# An antibody Fv against ribosomal protein bS20

The binder covered a mostly helical surface of small ribosomal subunit protein bS20 from Chloroflexota, where charged and amide side chains surround exposed isoleucines, along with a patch near the C-terminus. All structures and outcomes here were computed, with no binding measurements behind them.

Target: MSSAKSARVSERKRKKNAPLRTRAKSLITKSNRLIDENDIENAEITVSNAVIALDKAAQKGAIHKNNAARRKSRVVNKLNKVKAESQK

Starting binder: VH: EVQLQQSGAELVRPGASVKLSCTTSGFTLTNSGIHWVKQRPEQGLEWIGRLINVFSRPKYDPKFQGKATITVDTSSNTAYLHLSSLTSEDTAVYYCDGLVAESHPRYWGPGTSVTVSS VL: DIVMTQSPSSLTVTTGEKVTMTCKSSQSLGKGRNGDRYITWYQQKPGQSPKLLIYWASTRASGVPDRFTGSGSGTDFTLSISGVQAEDLAVYYCQNRGGLPFTFGAGTKLELK

In silico complex, binder last:
């Protein structure tokens, strides 16, 4: 009774939130690859889109806001480091 | 197939403003970069600025700060270049150019001719 | 600002000749694995929009004939055309893609005899 209702709610939330987490993860993976390849122009676009996807996932409760903040900071700092090196 | 279409030629008076459009197909401006480039008659190319997606602030060559403003309307998949306080130095062809994310080909619009004349 | 200096401003050649044009940046365009290779070359035929030829200094864009060769590193870059053809009549521009602003060179005009 309550366990059947809990299972339905959990599955509905999982179907709603999984695409948000998957998109954020995919964009982070692409961002890291582009940064590692020194494809700065494509990396700038993809990192910006990754930040947006992380914020959306946090807004919808698919990931915790502290998780989103950490992952944003990591990928942005990685990009900025490579950009600073290319300027010198 | 990726294509960029630009608005028609403009004849404007000094001191006026103009808003040029660039409509894309084959990719969306939500997640893709768009650049604007100026070419005065019998002269070379000048990079004006870019927008990397609709959630970021545009970046400009300092020479175009205060002259040019780049915006995007995602519902129509159209980028705009607004040019203010027009002078004869603004007489040029203005190109939009797009970089589809994770690709190297750059796609250029056909250009919009702007003539500033009294 | 990064200044891109192209030379010569124009070339007049006959078909079949090899041509070489240069682009020099006022500072290095980057470091690392692909560092100082963030230069792009465009072809602009009369009455047309620019067309991408070469990116990352030496990588030909899809559909560009292999008579077009980009080379160089650091601040000195070269575009060569082996066996110039009539359809190569154009102005050739280099562009900095390594740091804002993405400045262009002034162009090299290729004319046929």
């Amino acid at each position: 009774m309550s366990s059947a209702k809990s299972a339905r709610v959990s599955e509905r939330k999982r179907k709603k939130n999984a695409p948000l987490r998957t998109r954020a993860k995919s964009l982070i993976t692409k961002s890291n690859r582009l940064i590692d390849e020194n494809d700065i122009e494509n990396a700038e676009i993809t990192v910006s889109n990754a930040v947006i996807a992380l914020d959306k996932a946090a807004q919808k409760g698919a990931i915790h806001k502290n998780n989103a903040a950490r992952r944003k900071s990591r990928v942005v700092n990685k990009l900025n480091k490579v950009k600073a090196e290319s300027q010198k | 197939e990726v294509q960029l279409q630009q608005s028609g030629a403009e004849l404007v008076r000094p001191g006026a403003s103009v808003k040029l459009s660039c409509t894309t197909s084959g990719f969306t401006l939500t997640n893709s970069g768009i650049h604007w480039v100026k070419q005065r008659p019998e002269q070379g190319l000048e990079w004006i600025g870019r927008l990397i997606n609709v959630f970021s602030r545009p970046k400009y060559d300092p020479k175009f700060q205060g002259k040019a403003t780049i915006t995007v309307d995602t519902s129509s998949n159209t980028a705009y270049l607004h040019l203010s306080s027009l002078t004869s130095e603004d007489t040029a062809v203005y190109y939009c150019d797009g970089l589809v994310a994770e690709s190297h080909p750059r796609y250029w619009g056909p250009g919009t001719s702007v003539t500033v004349s009294s | 600002d990064i200044v891109m200096t192209q030379s010569p401003s124009s070339l007049t050649v006959t078909t079949g000749e090899k041509v070489t044009m240069t682009c020099k940046s006022s500072q290095s365009l980057g470091k690392g694995r692909n560092g100082d290779r963030y230069i792009t070359w465009y072809q602009q035929k009369p009455g047309q929009s620019p067309k991408l030829l070469i990116y990352w200094a030496s990588t030909r864009a899809s559909g560009v004939p292999d008579r077009f060769t980009g080379s160089g590193s650091g601040t000195d870059f070269t575009l060569s055309i082996s066996g110039v053809q009539a359809e190569d009549l154009a102005v050739y521009y280099c562009q900095n893609r390594g740091g804002l602003p993405f400045t262009f060179g002034a162009g090299t005009k290729l004319e046929l005899k």

Residues are numbered sequentially along each chain, not by an antibody scheme.

Mutant 1. Phenylalanine in place of heavy-chain Leu99, with light-chain arginine in place of Lys31, tyrosine in place of Arg33 and aspartate in place of Gly99, loosened predicted binding. Leu99 had rested against target Glu41 and Ile45, where a ring may fit poorly, but no reliable pose emerged to show this.

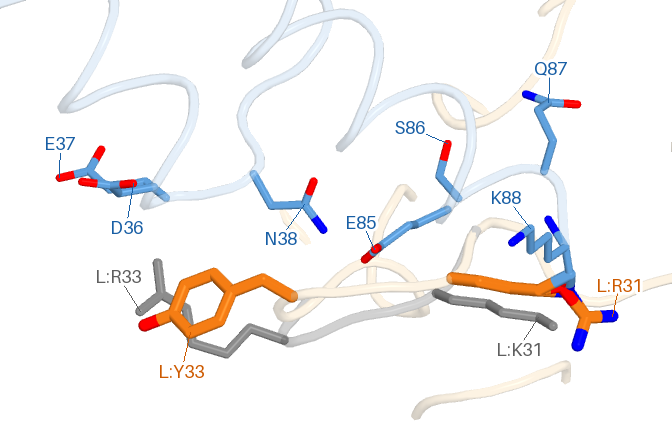
Light-chain arginine in place of Lys31 and tyrosine in place of Arg33 near target Asn38 and Glu85, with old side chains gray, new ones orange and target residues blue. Throughout, dashed lines are the polar contacts of just the one model drawn; the text counts only contacts that most of the models share.

Mutant 2. Given heavy-chain histidine in place of Leu99 and leucine in place of Ser103, plus asparagine in place of light-chain Gly30, predicted binding dropped. Ser103 and Gly30 had made backbone hydrogen bonds to target Asn42 and Ser86, respectively. Larger side chains might disturb those loops, though the new placement was uncertain.

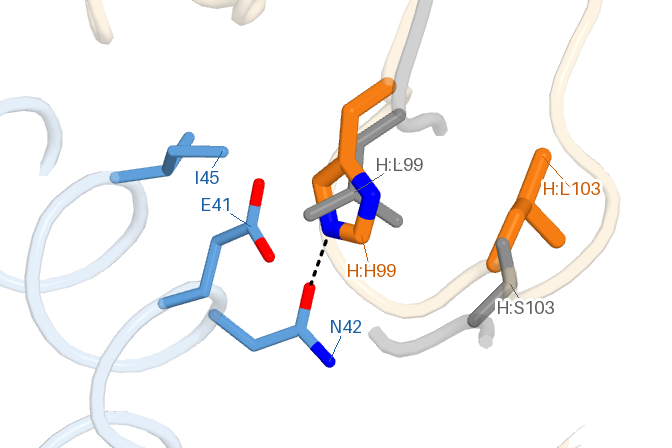
Heavy-chain histidine in place of Leu99 and leucine in place of Ser103, beside target Glu41, Asn42 and Ile45.

Mutant 3. Heavy-chain asparagine in place of Gly33, methionine in place of Phe55 and arginine in place of Ser103 were predicted to reduce affinity. Phe55 had covered target Ile52, a natural hydrophobic pairing, and Gly33 had grazed target Ile45. Without a dependable pose, the cause remained open.

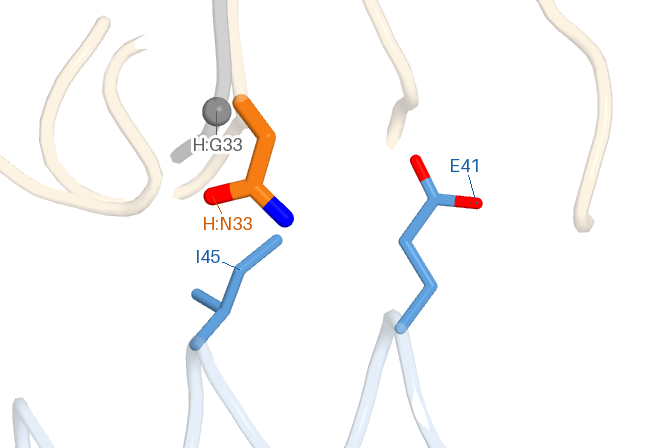
Asparagine in place of heavy-chain Gly33, overlaid on the earlier pose near target Glu41 and Ile45.

Mutant 4. With heavy-chain tyrosine in place of Asn53 and asparagine in place of Ser103, and light-chain tyrosine in place of Leu29 and leucine in place of Tyr38, modelled engagement fell below the running best, still the starting design. Asn53 had hydrogen-bonded to target Ser48 and Asn49, and Tyr38 to the backbone of target Asn38. Leucine has no hydroxyl for such a bond, but the mutant could not be placed reliably.

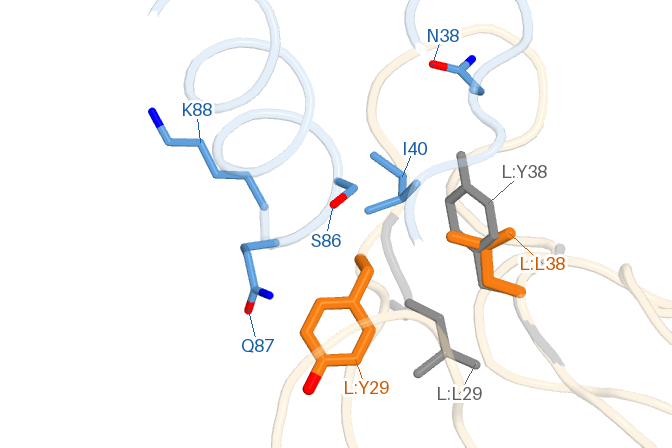
Light-chain leucine in place of Tyr38 and tyrosine in place of Leu29, overlaid on the earlier pose near target Asn38, Ile40 and Ser86.

Mutant 5. With alanine in place of heavy-chain Val54, and light-chain glycine in place of Asn34 and phenylalanine in place of Gly98, the predicted grip tightened greatly. Where Gly98 had only brushed target Ser86, the ring lay against Ser86 and Gln87, and light-chain Lys31 gained a backbone bond to Ser86. Gly34 gave up packing on target Asn38, while position 54 stayed off the interface. Better coverage of the C-terminal patch plausibly explained the gain. This became the running best.

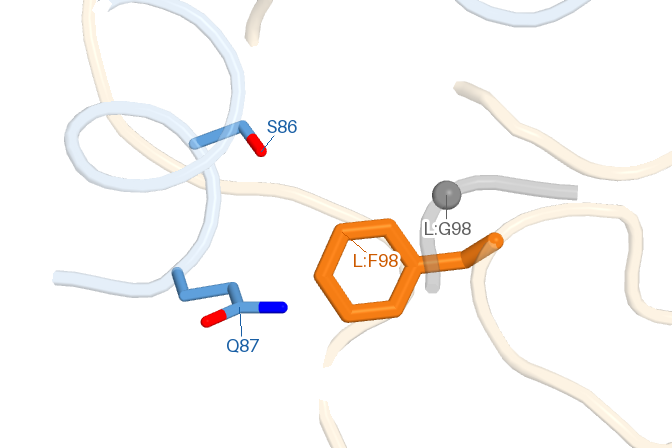
Phenylalanine in place of light-chain Gly98, beside target Ser86 and Gln87.

Mutant 6. Heavy-chain tryptophan in place of Gly33 and histidine in place of Asn53, with glutamine in place of light-chain Lys31, greatly weakened predicted binding. Tryptophan may have crowded target Ile45, and the replacements also put at risk Asn53's hydrogen bonds and Lys31's hold on the target's tail. No trustworthy pose separated these possibilities.

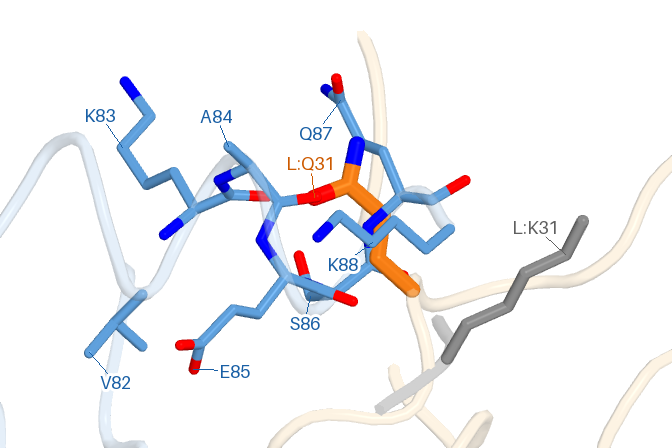
Glutamine in place of light-chain Lys31, overlaid on the earlier pose near target Ser86, Gln87 and Lys88.

Mutant 7. Heavy-chain aspartates in place of Asn31 and Glu102, with light-chain serine in place of Arg33 and lysine in place of Arg97, loosened modelled binding. Asp31 gained a salt bridge to target Arg23, Asp102 paired with target Lys30 and Arg33, and Lys97 kept the bridge to target Glu41. However, position 102 lost its backbone bond to target Asn42, and light-chain Lys31 lost its own to target Ser86. Extra charge pairs apparently did not compensate.

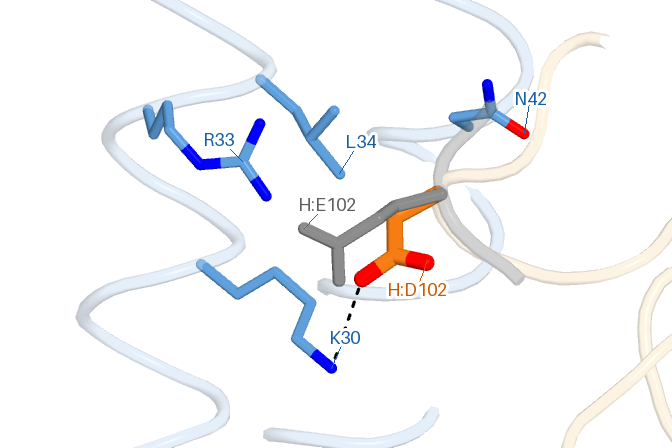
Aspartate in place of heavy-chain Glu102, near target Lys30, Arg33 and Asn42.

Mutant 8. Given aspartate in place of heavy-chain Asn31, and light-chain threonine in place of Lys31 and tyrosine in place of Trp56, predicted binding dropped. Asp31 kept the backbone bond to target Asn49, while Thr31 and Tyr56 added hydrogen bonds to target Asn38 and Asp39. Yet position 31 of the light chain lost its backbone bond to target Ser86, and both it and light-chain Phe98 left target Gln87, which may have cost more.

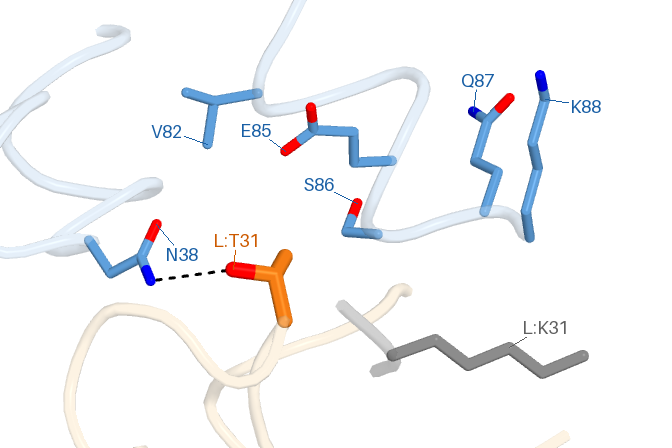
Threonine in place of light-chain Lys31, near target Asn38, Glu85 and Ser86.

Mutant 9. Tyrosine in place of heavy-chain Ser103, with light-chain histidine in place of Trp56 and methionine in place of Arg97, was predicted to reduce affinity sharply. Trp56 had lain against target Asp39, and Arg97 had paired with target Glu41. Neutral methionine cannot form that salt bridge, a plausible cost, although the pose was unresolved.

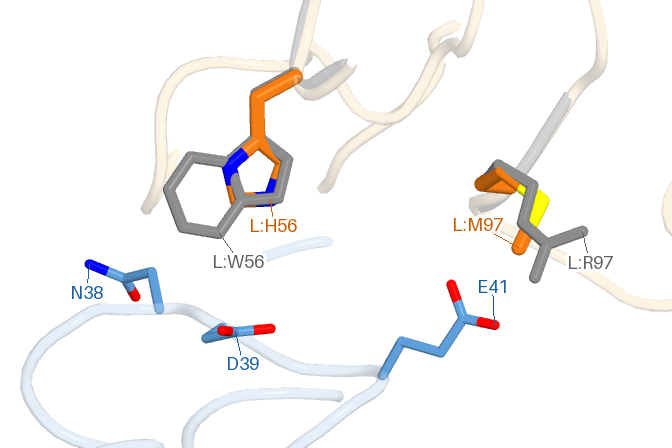
Light-chain histidine in place of Trp56 and methionine in place of Arg97, overlaid on the earlier pose near target Asp39 and Glu41.

Mutant 10. With heavy-chain aspartate in place of Asn31 and proline in place of Asn53, plus glycine in place of light-chain Arg97, modelled engagement fell far below the running best. The hydrogen bonds to target Ser48 and Asn49 vanished, as did Arg97's bridge to target Glu41. The binder shifted and heavy-chain Phe55 left target Ile52, suggesting that those polar contacts had held it in register.

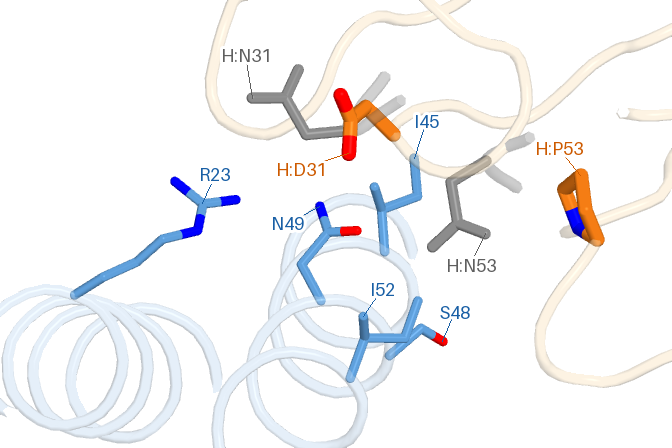
Heavy-chain aspartate in place of Asn31 and proline in place of Asn53, near target Ser48, Asn49 and Ile52.

Mutant 11. With heavy-chain threonine in place of Ser103 and lysine in place of Arg106, plus arginine in place of light-chain Gly30, the predicted grip loosened. The pose moved, and position 103 lost its backbone bond to target Asn42. Lys106 kept the positive charge but not the bridge to target Glu41, perhaps for lack of reach, and Arg30 found no steady partner.

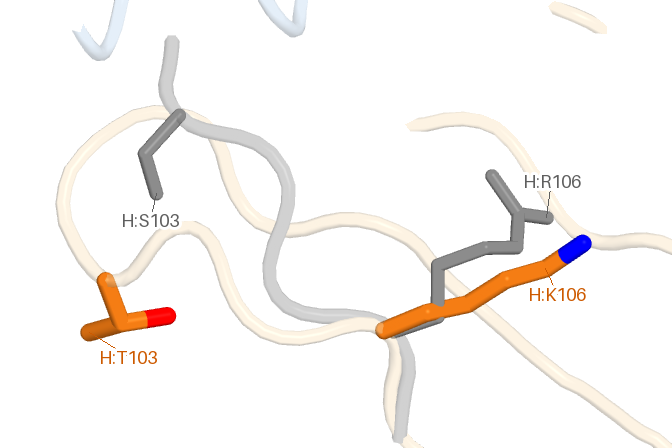
Heavy-chain threonine in place of Ser103 and lysine in place of Arg106, with the old binder overlaid on the new pose and no target residue close enough to draw.

Mutant 12. Heavy-chain arginine in place of Ser32, isoleucine in place of Phe55 and phenylalanine in place of Leu99, with tryptophan in place of light-chain Phe98, greatly weakened predicted binding. Ser32 and Leu99 had both bordered target Ile45, so crowding there was possible. The rings on target Ile52 and Ser86 changed too, and no credible pose settled the matter.

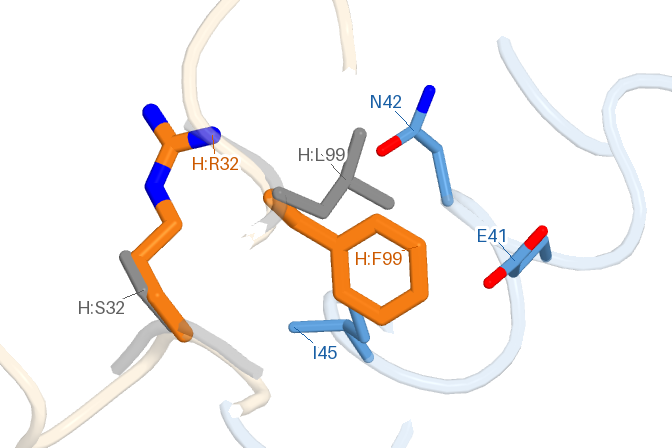
Heavy-chain phenylalanine in place of Leu99 and arginine in place of Ser32, overlaid on the earlier pose near target Glu41, Asn42 and Ile45.

Mutant 13. Heavy-chain aspartate in place of Asn31 and lysine in place of Leu99, with light-chain leucine in place of Lys31 and serine in place of Gly32, tightened predicted binding. Lys99 preserved leucine's packing on target Glu41 and Ile45 and added a hydrogen bond to Asn42, as suits a long hydrocarbon stem with a polar tip. Leu31 traded the target's last residues for packing on Asn38 and Val82, staying against Ser86, while Ser32 bonded to the backbone of target Glu85. Asp31 merely kept its backbone bond. All four were carried into the new running best.

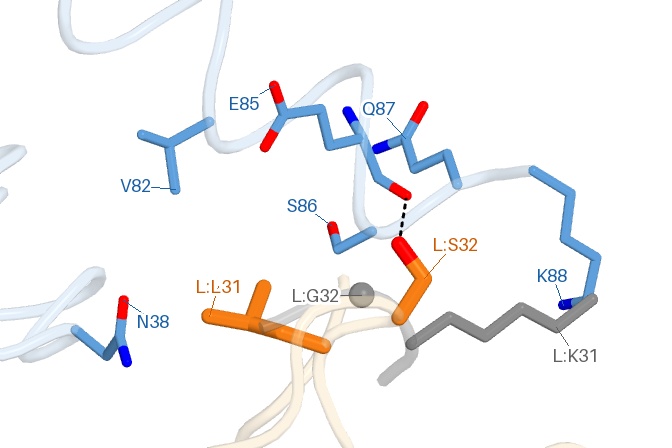
Light-chain leucine in place of Lys31 and serine in place of Gly32, near target Asn38, Val82, Glu85 and Ser86.

Mutant 14. Given heavy-chain alanine in place of Ser32 and threonine in place of Pro58, plus serine in place of light-chain Arg33, predicted binding dropped steeply. Neither heavy-chain residue had touched the target steadily, whereas Arg33 had come to hydrogen-bond with target Ile35 and Asn38 and lie against Val82. Losing these contacts or altering loop shape might explain it, but the pose was unreliable.

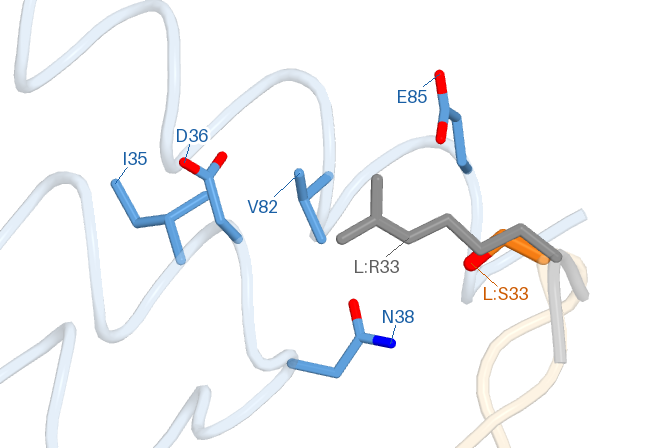
Serine in place of light-chain Arg33, overlaid on the earlier pose near target Ile35, Asn38 and Val82.

Mutant 15. Tyrosine in place of heavy-chain Ser103, with light-chain asparagine in place of Arg33 and tyrosine in place of Phe102, was predicted to leave affinity about level. Tyr103 kept the backbone bond to target Asn42. Asn33 lost arginine's contacts and Tyr102 eased off target Glu41, but heavy-chain Arg106 regained its bridge to Glu41, perhaps offsetting them. Light-chain Arg33 thus seemed replaceable in this combination. The running best stood.

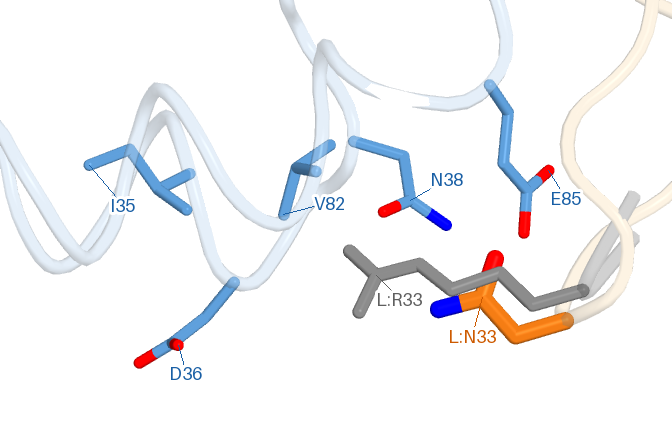
Asparagine in place of light-chain Arg33, near target Ile35, Asn38 and Val82.

Mutant 16. With valine in place of heavy-chain Ala101, and light-chain isoleucine in place of Asp36 and alanine in place of Gly99, modelled engagement improved on the running best. Each old residue had made little or no contact. Now Val101 packed against target Ile45, Ile36 against target Asn38 and Ala99 against target Ser86. Modest nonpolar additions seemed to fill gaps, and all three were kept.

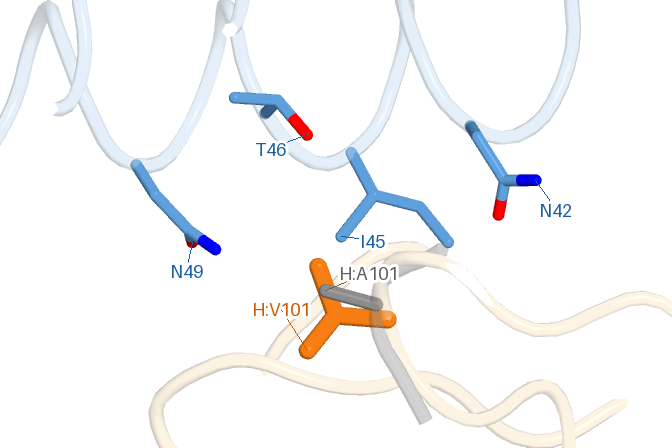
Valine in place of heavy-chain Ala101, near target Asn42 and Ile45.

The best design overall combined the replacements of mutants 5, 13 and 16, and was predicted to bind far better than the start, with a confidently modelled interface.

Final binder: VH: EVQLQQSGAELVRPGASVKLSCTTSGFTLTDSGIHWVKQRPEQGLEWIGRLINAFSRPKYDPKFQGKATITVDTSSNTAYLHLSSLTSEDTAVYYCDGKVVESHPRYWGPGTSVTVSS VL: DIVMTQSPSSLTVTTGEKVTMTCKSSQSLGLSRGGIRYITWYQQKPGQSPKLLIYWASTRASGVPDRFTGSGSGTDFTLSISGVQAEDLAVYYCQNRFALPFTFGAGTKLELK

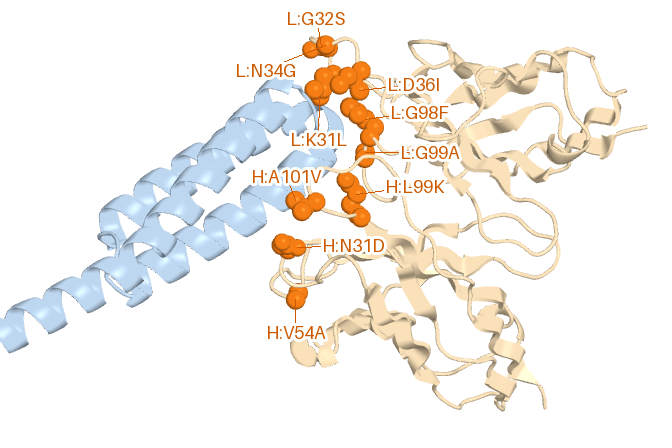
The final complex, with the target pale blue, the binder pale orange and side chains that differ from the start as orange spheres.

No replacement was tested alone, so the preferences are inferences. On the heavy chain, the predictions favored aliphatic packing around target Ile45 from Ile52, Val101 and the stem of Lys99, with Phe55 covering target Ile52. They favored an amide at position 53 for target Ser48 and Asn49, Arg50 opposite target Glu44, Glu102 opposite target Lys30 and Arg33, and backbone bonds from positions 102 and 103 to target Asn42.

On the light chain, they favored Arg97 opposite target Glu41, aromatic Tyr38 and Trp56 over the target's Asn38 to Ile40 stretch, and nonpolar Leu31 and Ile36 against target Asn38. Phe98, Ala99 and hydrogen-bonding Ser32 suited target Glu85 and Ser86. The predictions argued against rings at heavy-chain 99, enlarging heavy-chain Gly33, replacing heavy-chain Asn53, removing the charge at light-chain 97, and trading backbone hydrogen bonds for extra salt bridges.